The target is an ArnR1-like winged helix-turn-helix domain-containing protein from the Asgard group.

Target sequence: MIDNGETIESLVDRLGRTKRLILIELTKGEAGYKKLSKKLRIGLDTIRSHIKTGKHSNSLNQLGLIQQEERGWSITESGEKVLEILRKNPEYSSFFFDTTSMEKEN

Starting binder sequence: MEESEKSEEEKRSEIMFYMLLFFSRVKSASQLLARIAEDFAELAALAGGGGSSESRRELRRRIRRKLRRLARLIKRIIRSAMKIFEILAQ

Computed backbone of the complex, before any changes:
Amino acid sequence: MIDNGETIESLVDRLGRTKRLILIELTKGEAGYKKLSKKLRIGLDTIRSHIKTGKHSNSLNQLGLIQQEERGWSITESGEKVLEILRKNPEYSSFFFDTTSMEKEN
Amino acid sequence: MEESEKSEEEKRSEIMFYMLLFFSRVKSASQLLARIAEDFAELAALAGGGGSSESRRELRRRIRRKLRRLARLIKRIIRSAMKIFEILAQ
Repeated sequence: MIDNGETIESLVDRLGRTKRLILIELTKGEAGYKKLSKKLRIGLDTIRSHIKTGKHSNSLNQLGLIQQEERGWSITESGEKVLEILRKNPEYSSFFFDTTSMEKEN
Repeated sequence: MEESEKSEEEKRSEIMFYMLLFFSRVKSASQLLARIAEDFAELAALAGGGGSSESRRELRRRIRRKLRRLARLIKRIIRSAMKIFEILAQ
């Protein structure tokens, strides 16, 4: 759908920091808006826009990278491919295993 | 030989990524299975007294949907484990 000749790498390049951090947090388990907002210290409306509704850009759900579950959101196969690329990016690799560093950023 | 350290570091990083996926998916599968068990208990309670047929149909539909999600999740767990073994075999 978004694959009008676009590679996964090109799609990743279009994802902003917030979308990338949300995806990485979802690697650690299903999560809803409140949990994501708390862990990432991002406003609830901003989280919802990036996950589902979209405002200025397609949401993660619209891109097919996540899917809705009963109690939150989980990663699709396409989302996994994006995360395979993100783990190689030095700016983001530490976020995969550091669930407490977002809370201890100071 | 010196190149093997960079290859080994990349291999370790890739293994750690798939281990993260594996364990988070096992956790998700365990939680999903618990929710399925709760739904079966609710279904049994409805069968024992006074539940509407609409309530029972909705609950069965919910259980079926969760079972399909569990099957997909298990496939991804196995895929993650197989990927780790592939990397270890290198």

Every structure and binding outcome described here is computed rather than measured.

## Step 1: F17D, Y18K, K66R

The binder edits F17D, Y18K and K66R give a complex predicted to be far looser than that of the parent sequence, the best design so far. In the parent, Phe17 on helix 1 rests against target Leu83, Glu84, Arg87 and Phe96. Binder Tyr18 hydrogen-bonds to target Glu84, and Lys66 on helix 2 pairs with target Glu70. The variant has no reliable pose, plausibly because a small, charged aspartate suits the partly hydrophobic patch poorly.

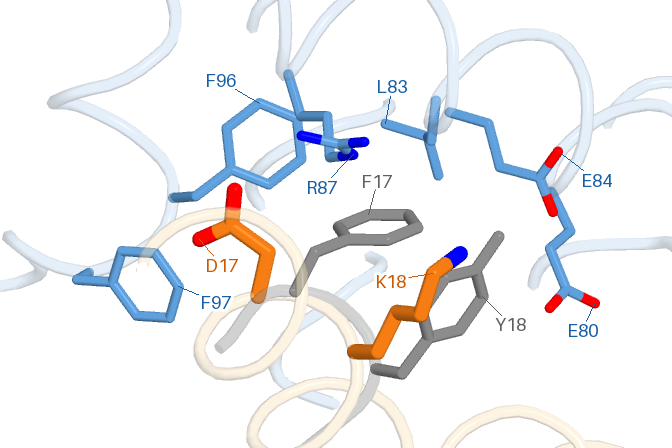
F17D and Y18K, overlaid on the parent's pose near target Leu83, Glu84, Arg87 and Phe96, with old side chains gray, new ones orange and target residues blue. These views use one predicted model apiece and draw its polar contacts as dashes; the discussion ignores those that don't recur across predictions.

## Step 2: M16Y, L20Y, S28F, R79W

M16Y, L20Y, S28F and R79W render the modelled binder much less sticky, with no dependable placement. In the parent, Met16 and Leu20 both lean on target Phe97, and Leu20 also reaches Thr27, Lys28 and Phe96. Binder Ser28 grazes target Glu30, while Arg79 pairs with target Glu77. Four bulky rings may crowd the interface, and tryptophan cannot keep that salt bridge.

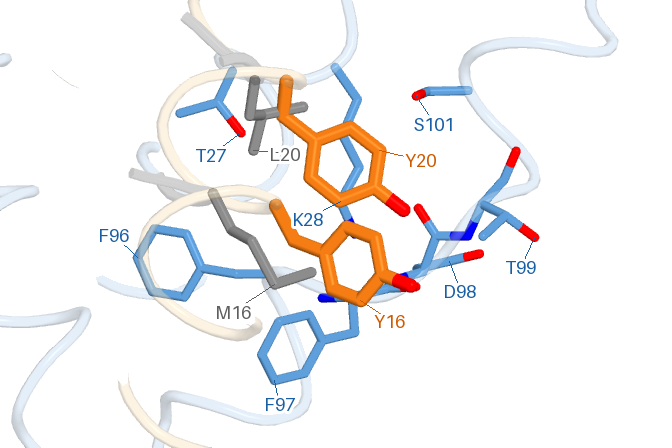
L20Y and M16Y near target Thr27, Lys28, Phe96 and Phe97.

## Step 3: E14Y, F17D, Y18H

Relative to the parent sequence, the variant with E14Y, F17D and Y18H is predicted to bind far worse. It changes the residue lying against target Arg87, the ring beside Leu83 and Phe96, and the hydrogen-bond partner of Glu84. No trustworthy pose emerges. Sharing Asp17 with step 1 makes that edit a suspect, although both variants also lose Tyr18.

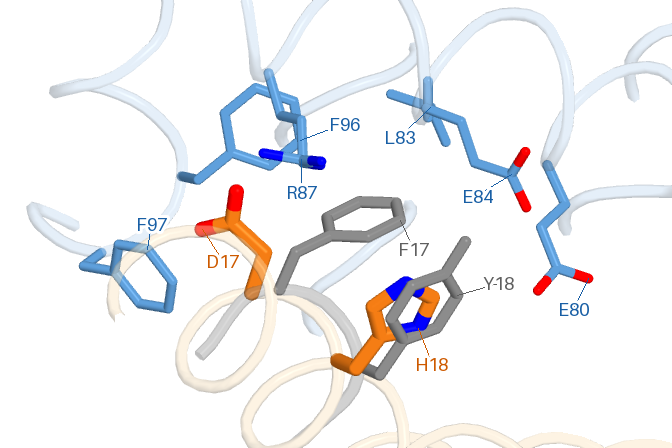
F17D and Y18H, overlaid on the parent's pose near target Leu83, Glu84, Arg87 and Phe96.

## Step 4: S13H, E14A, M16R, S24T

S13H, E14A, M16R and S24T favor complex formation in the prediction, and all four carry forward. On helix 1, His13 keeps serine's hydrogen bond to target Arg87, adds one to the Ser93 backbone, and packs against Arg87, Ser93 and Phe97. Ala14 mostly gives up target Arg87, while Arg16 retains Phe97. Thr24 preserves the bond to the target's Thr27 backbone and shifts its packing from Lys28 to Gly29. Histidine's broader reach is a plausible source of the gain, but no edit is tested alone.

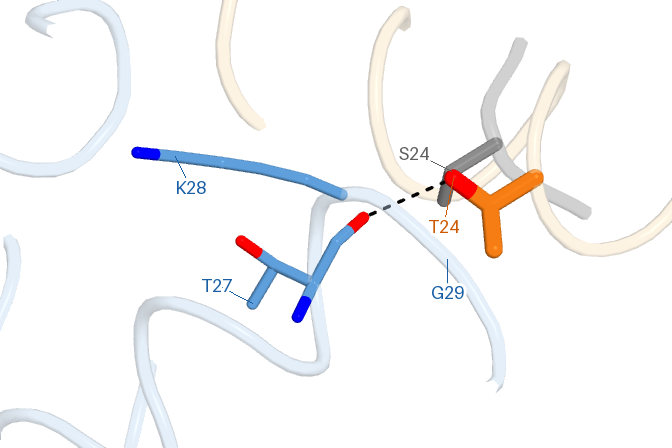
S24T beside target Thr27, Lys28 and Gly29.

## Step 5: F17W, L21Q, R25N

With F17W, L21Q and R25N in place, predicted binding is far weaker than for the parent sequence. Trp17 keeps target Arg87 and Phe96 but trades Leu83 and Glu84 for Thr27. Gln21 exchanges leucine's packing on target Thr27 and Glu80 for a hydrogen bond to the Thr27 backbone, and Asn25 drops the salt bridge to Glu80. Binder His13 and Thr24 lose hydrogen bonds too, suggesting that helix 1 sits differently.

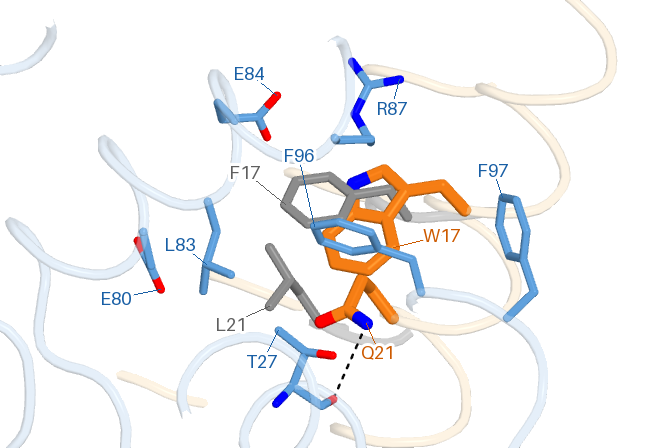
F17W and L21Q among target Thr27, Glu80, Leu83, Arg87 and Phe96.

## Step 6: T24N

T24N is expected to leave affinity intact, and the parent sequence stays. Asn24 lies against target Lys28 and Gly29 without threonine's bond to the Thr27 backbone, and binder Lys66 loses target Glu70. That backbone bond appears dispensable here.

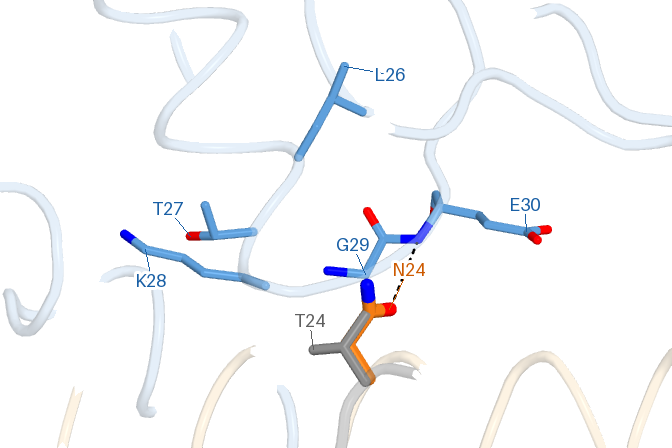
T24N beside target Thr27, Lys28 and Gly29.

## Step 7: R16K, L20E, L21A

R16K, L20E and L21A give a complex that is probably looser than the parent's. Lys16 still meets target Phe97, but Glu20 only brushes the surface around Lys28 and Phe97 that leucine covered. Ala21 is too short to reach target Thr27 or Glu80. Lost nonpolar packing likely outweighs the new salt bridges from helix 2.

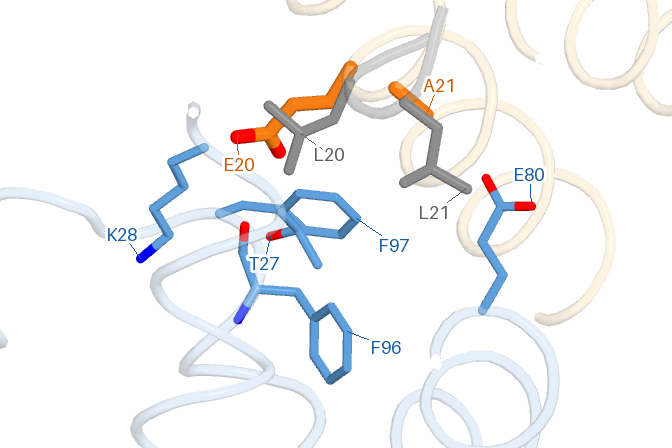
L20E and L21A facing target Thr27, Lys28, Glu80, Phe96 and Phe97.

## Step 8: R25H

R25H renders the modelled binder stickier toward the target and joins the parent sequence. On helix 1, a salt bridge to target Glu80 becomes a hydrogen bond from the shorter histidine. Binder Arg79 switches from target Glu77 to Glu84, and Lys66 loses Glu70. The gain belongs to this single edit, though the contacts do not clearly explain it.

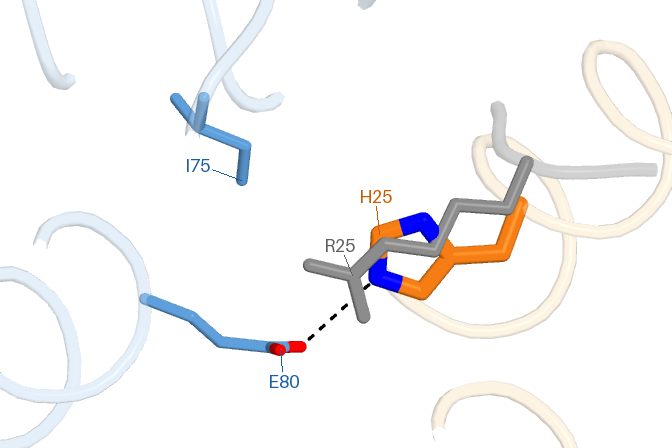
R25H near target Ile75 and Glu80.

## Step 9: R16W, F17L, R35Q, R76Q

Relative to the parent sequence, R16W, F17L, R35Q and R76Q are predicted to make binding far worse. Trp16 leaves target Phe97, Leu17 no longer reaches Arg87, and Gln35 gives up the salt bridge to Glu70. Gln76 keeps a bond to the target's Ile75 backbone but loses Thr76, Glu77 and Glu80. Contacts thin out on both helices, so the cost may be shared.

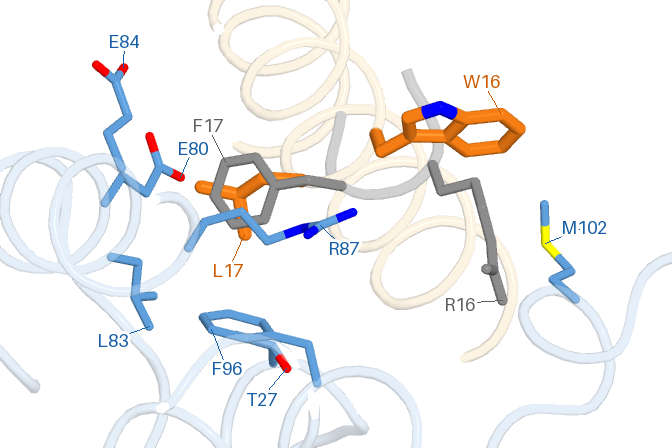
F17L and R16W near target Leu83, Glu84, Arg87 and Phe96.

## Step 10: F17W, L20A, R76H

F17W, L20A and R76H seem to strongly disfavor complex formation, and the prediction yields no convincing pose. The parent's Phe17 ring is enlarged, Leu20 loses the bulk that meets target Thr27 and Lys28, and Arg76 loses the charge that pairs with Glu80. Reshaping neighboring hydrophobic positions may spoil the fit of helix 1.

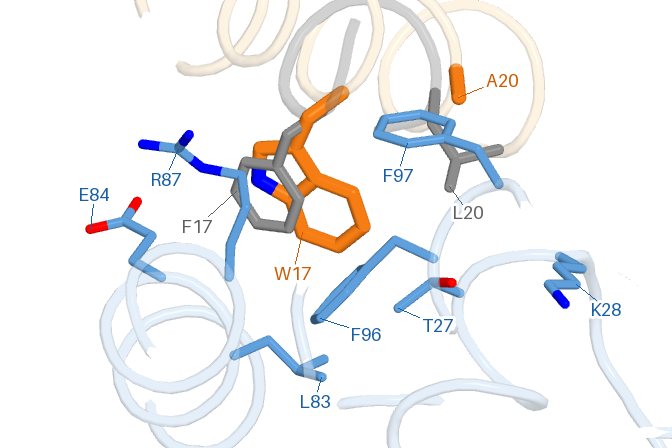
F17W and L20A near target Thr27, Lys28, Leu83 and Phe96.

## Step 11: L59V

With L59V in place, predicted binding is about the same, so the parent sequence stays. Neither side chain at this helix 2 position makes lasting contact with the target, which fits the neutral result.

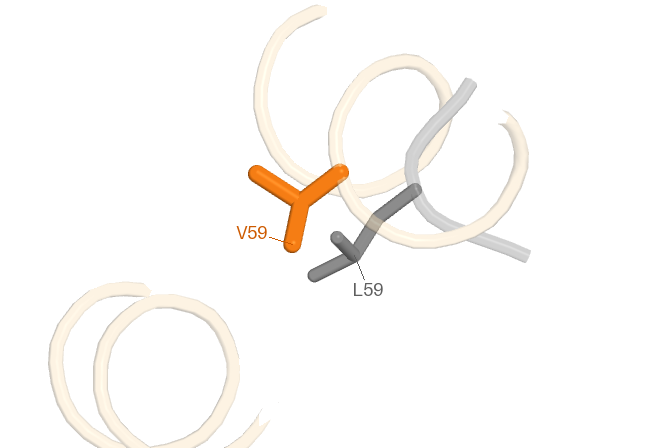
L59V, with no target residue close enough to draw.

## Step 12: F17Y, Y18K, T24I

F17Y, Y18K and T24I are expected to lower affinity sharply. Tyr17 keeps phenylalanine's partners and adds a hydrogen bond to the target's Glu80 backbone, while Lys18 forms a salt bridge with Glu84. However, Ile24 cannot make threonine's hydrogen bond, and binder Leu20 and Leu21 both come away from target Thr27. The new polar contacts apparently do not repay the lost packing.

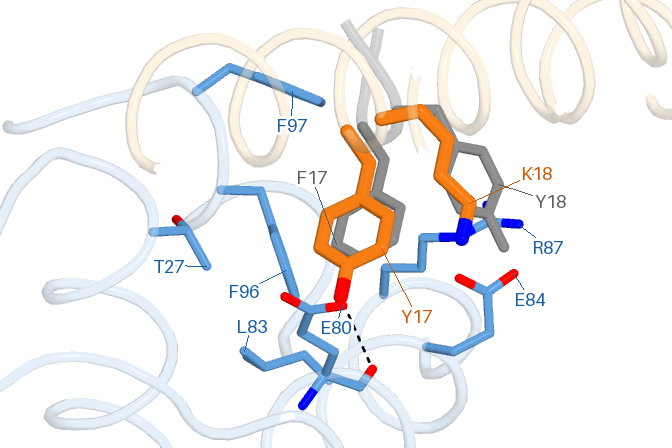
F17Y and Y18K near target Glu80, Leu83, Glu84, Arg87 and Phe96.

## Step 13: K66R, R69H, R76L

K66R, R69H and R76L give a complex predicted to be tighter than the parent's, and all three helix 2 edits carry forward. Arg66 reaches target Glu70, which lysine no longer held. His69 packs against target Glu69 and hydrogen-bonds to Glu30, while binder Arg72 takes over the salt bridge to Glu69. Leu76 gives up arginine's polar contacts but still rests on target Glu77. The helix may match this acidic surface better overall, though no single edit can be credited.

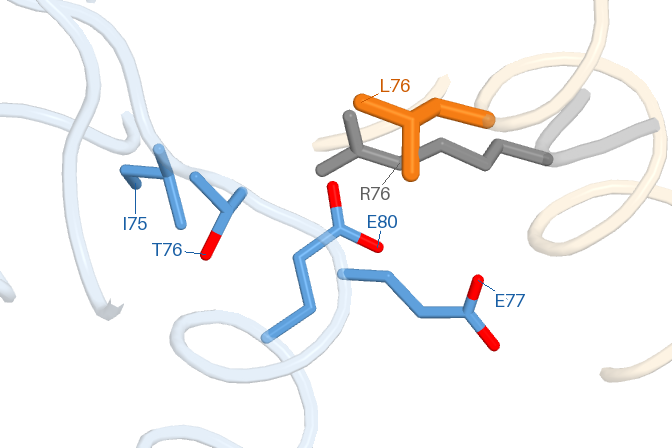
R76L beside target Ile75, Thr76, Glu77 and Glu80.

## Step 14: E10Q, L20V, L21D, T24V

E10Q, L20V, L21D and T24V render the modelled binder far less sticky, leaving its placement uncertain. In the parent, Glu10 pairs with target Arg87, and the other three residues gather around target Thr27. The edits remove that salt bridge and reshape the cluster, and Asp21 would probably be repelled by target Glu80.

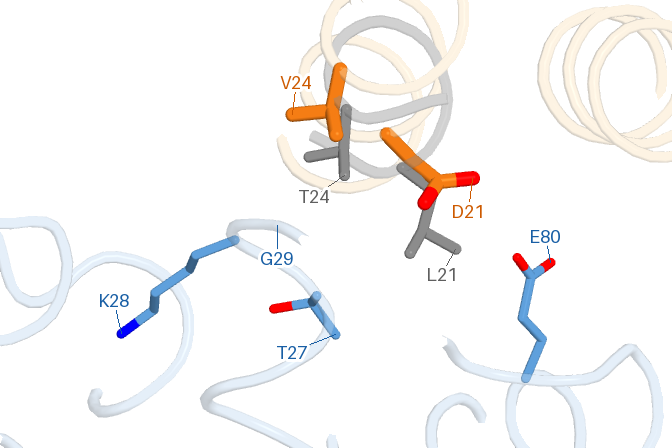
T24V and L21D, overlaid on the parent's pose near target Thr27, Gly29 and Glu80.

## Step 15: L20D, Q31V, L76M, R79E

Relative to the parent sequence, the variant with L20D, Q31V, L76M and R79E is predicted to bind far worse and has no credible pose. The parent's Leu20 and Leu76 rest on target Thr27 and Glu77, respectively, and Gln31 hydrogen-bonds to target Arg71. Binder Arg79 pairs with target Glu77, Glu80 and Glu84, so reversing its charge likely turns attraction into repulsion.

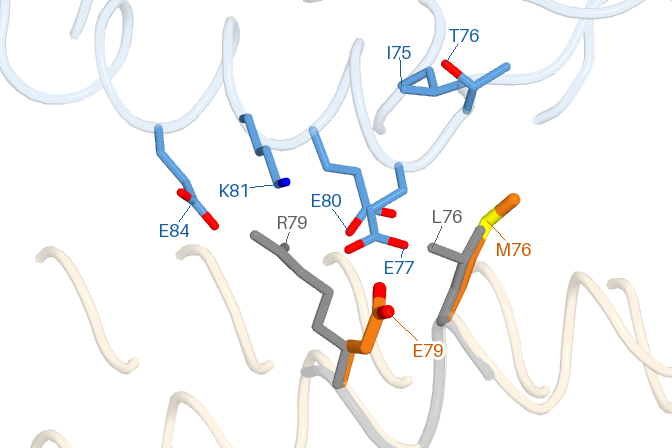
R79E and L76M, overlaid on the parent's pose near target Glu77, Glu80 and Glu84.

## Step 16: K27R, S28M, Q31E, H69F

K27R, S28M, Q31E and H69F seem to leave predicted complex formation unaffected, and none is kept. Arg27 gains a bond to the target's Lys28 backbone, and Met28 settles against Gly29 and Glu30. Phe69 packs against target Glu69 and Ser74 but forfeits the bond to Glu30. Glu31 loses target Arg71, and His25 loses its bond to Glu80. Gains and losses may cancel.

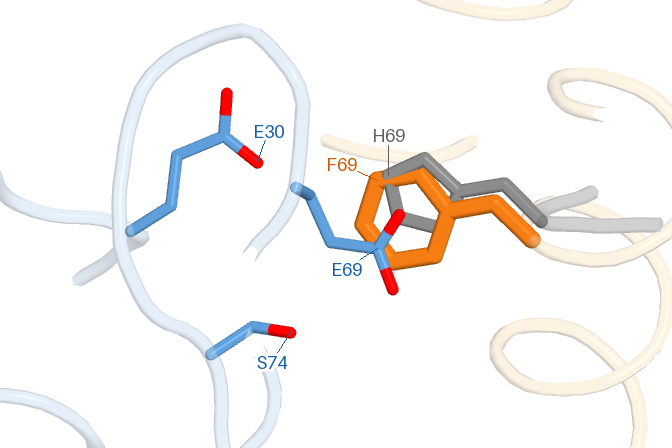
H69F near target Glu30, Glu69 and Ser74.

## Step 17: H13Y, F17W, R35Y, L76N

With H13Y, F17W, R35Y and L76N in place, computed binding is much weaker. Tyr13 lacks histidine's hydrogen bond to target Arg87, and Asn76 loses Glu77. Tyr35 stays against target Arg71 without arginine's like charge, and Trp17 adds Phe97 to its partners. Yet binder Glu10 loses target Arg87, and Leu20 and Thr24 no longer pack against Thr27, suggesting that the larger rings displace helix 1.

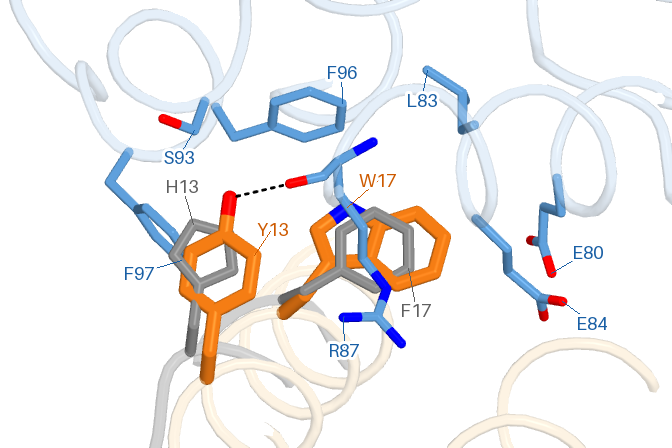
F17W and H13Y near target Leu83, Arg87, Phe96 and Phe97.

## Step 18: K6L, E9P, K27R

K6L, E9P and K27R are expected to leave affinity intact, and the parent sequence stays. Binder positions 6 and 9 make no steady target contact before or after, and Arg27 only skims target Lys28. Proline can disrupt a helix, but seems tolerated this near the chain's start.

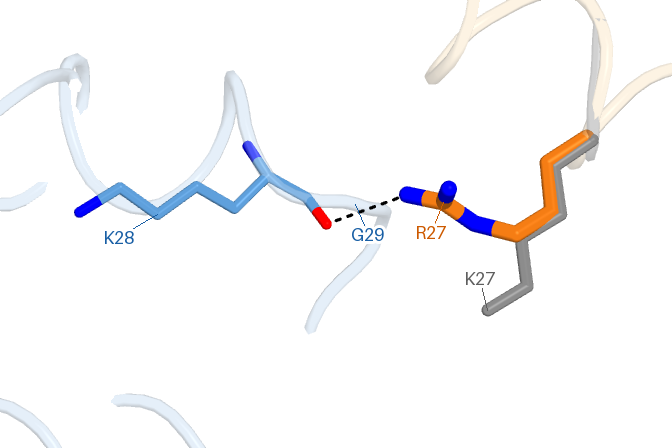
K27R near target Lys28 and Gly29.

## Step 19: K27R

K27R alone is probably indistinguishable from the parent sequence in binding and is not kept. Arginine bonds to the target's Lys28 backbone where lysine made no lasting contact, but this peripheral bond brings no evident benefit.

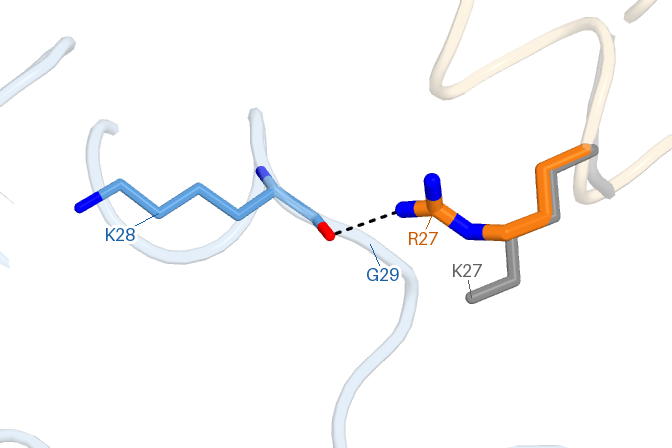
K27R on its own, beside target Lys28 and Gly29.

## What the target wants

The best design comes from step 13 and is predicted to bind far better than the start, with a confidently modelled interface. It carries S13H, E14A, M16R, S24T, R25H, K66R, R69H and R76L.

Final binder sequence: MEESEKSEEEKRHAIRFYMLLFFTHVKSASQLLARIAEDFAELAALAGGGGSSESRRELRRRIRRRLRHLARLIKLIIRSAMKIFEILAQ

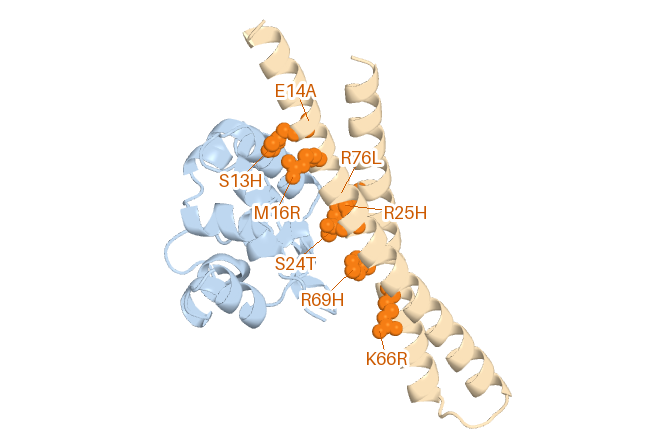
The final complex, with the target pale blue, the binder pale orange and side chains that differ from the start as orange spheres.

On helix 1, the predictions favor a hydrophobic center: Phe17 against target Leu83, Glu84, Arg87 and Phe96, and Leu20 and Leu21 against target Thr27. Every variant altering these three positions fares worse, though always alongside other edits. Around them, the favored design holds target Arg87 with Glu10 and His13, covers Phe97 with His13 and Arg16, and hydrogen-bonds to Glu84 and Glu80 through Tyr18 and His25. Position 24 accepts a small polar residue.

On helix 2, the predictions favor Arg66, Arg72 and Arg79 opposite the target's glutamates, with His69 and Leu76 packing between them. They argue against acidic residues at binder positions 17, 20, 21 and 79, against resizing Phe17, and against trading the leucines' packing around target Thr27 for extra polar contacts.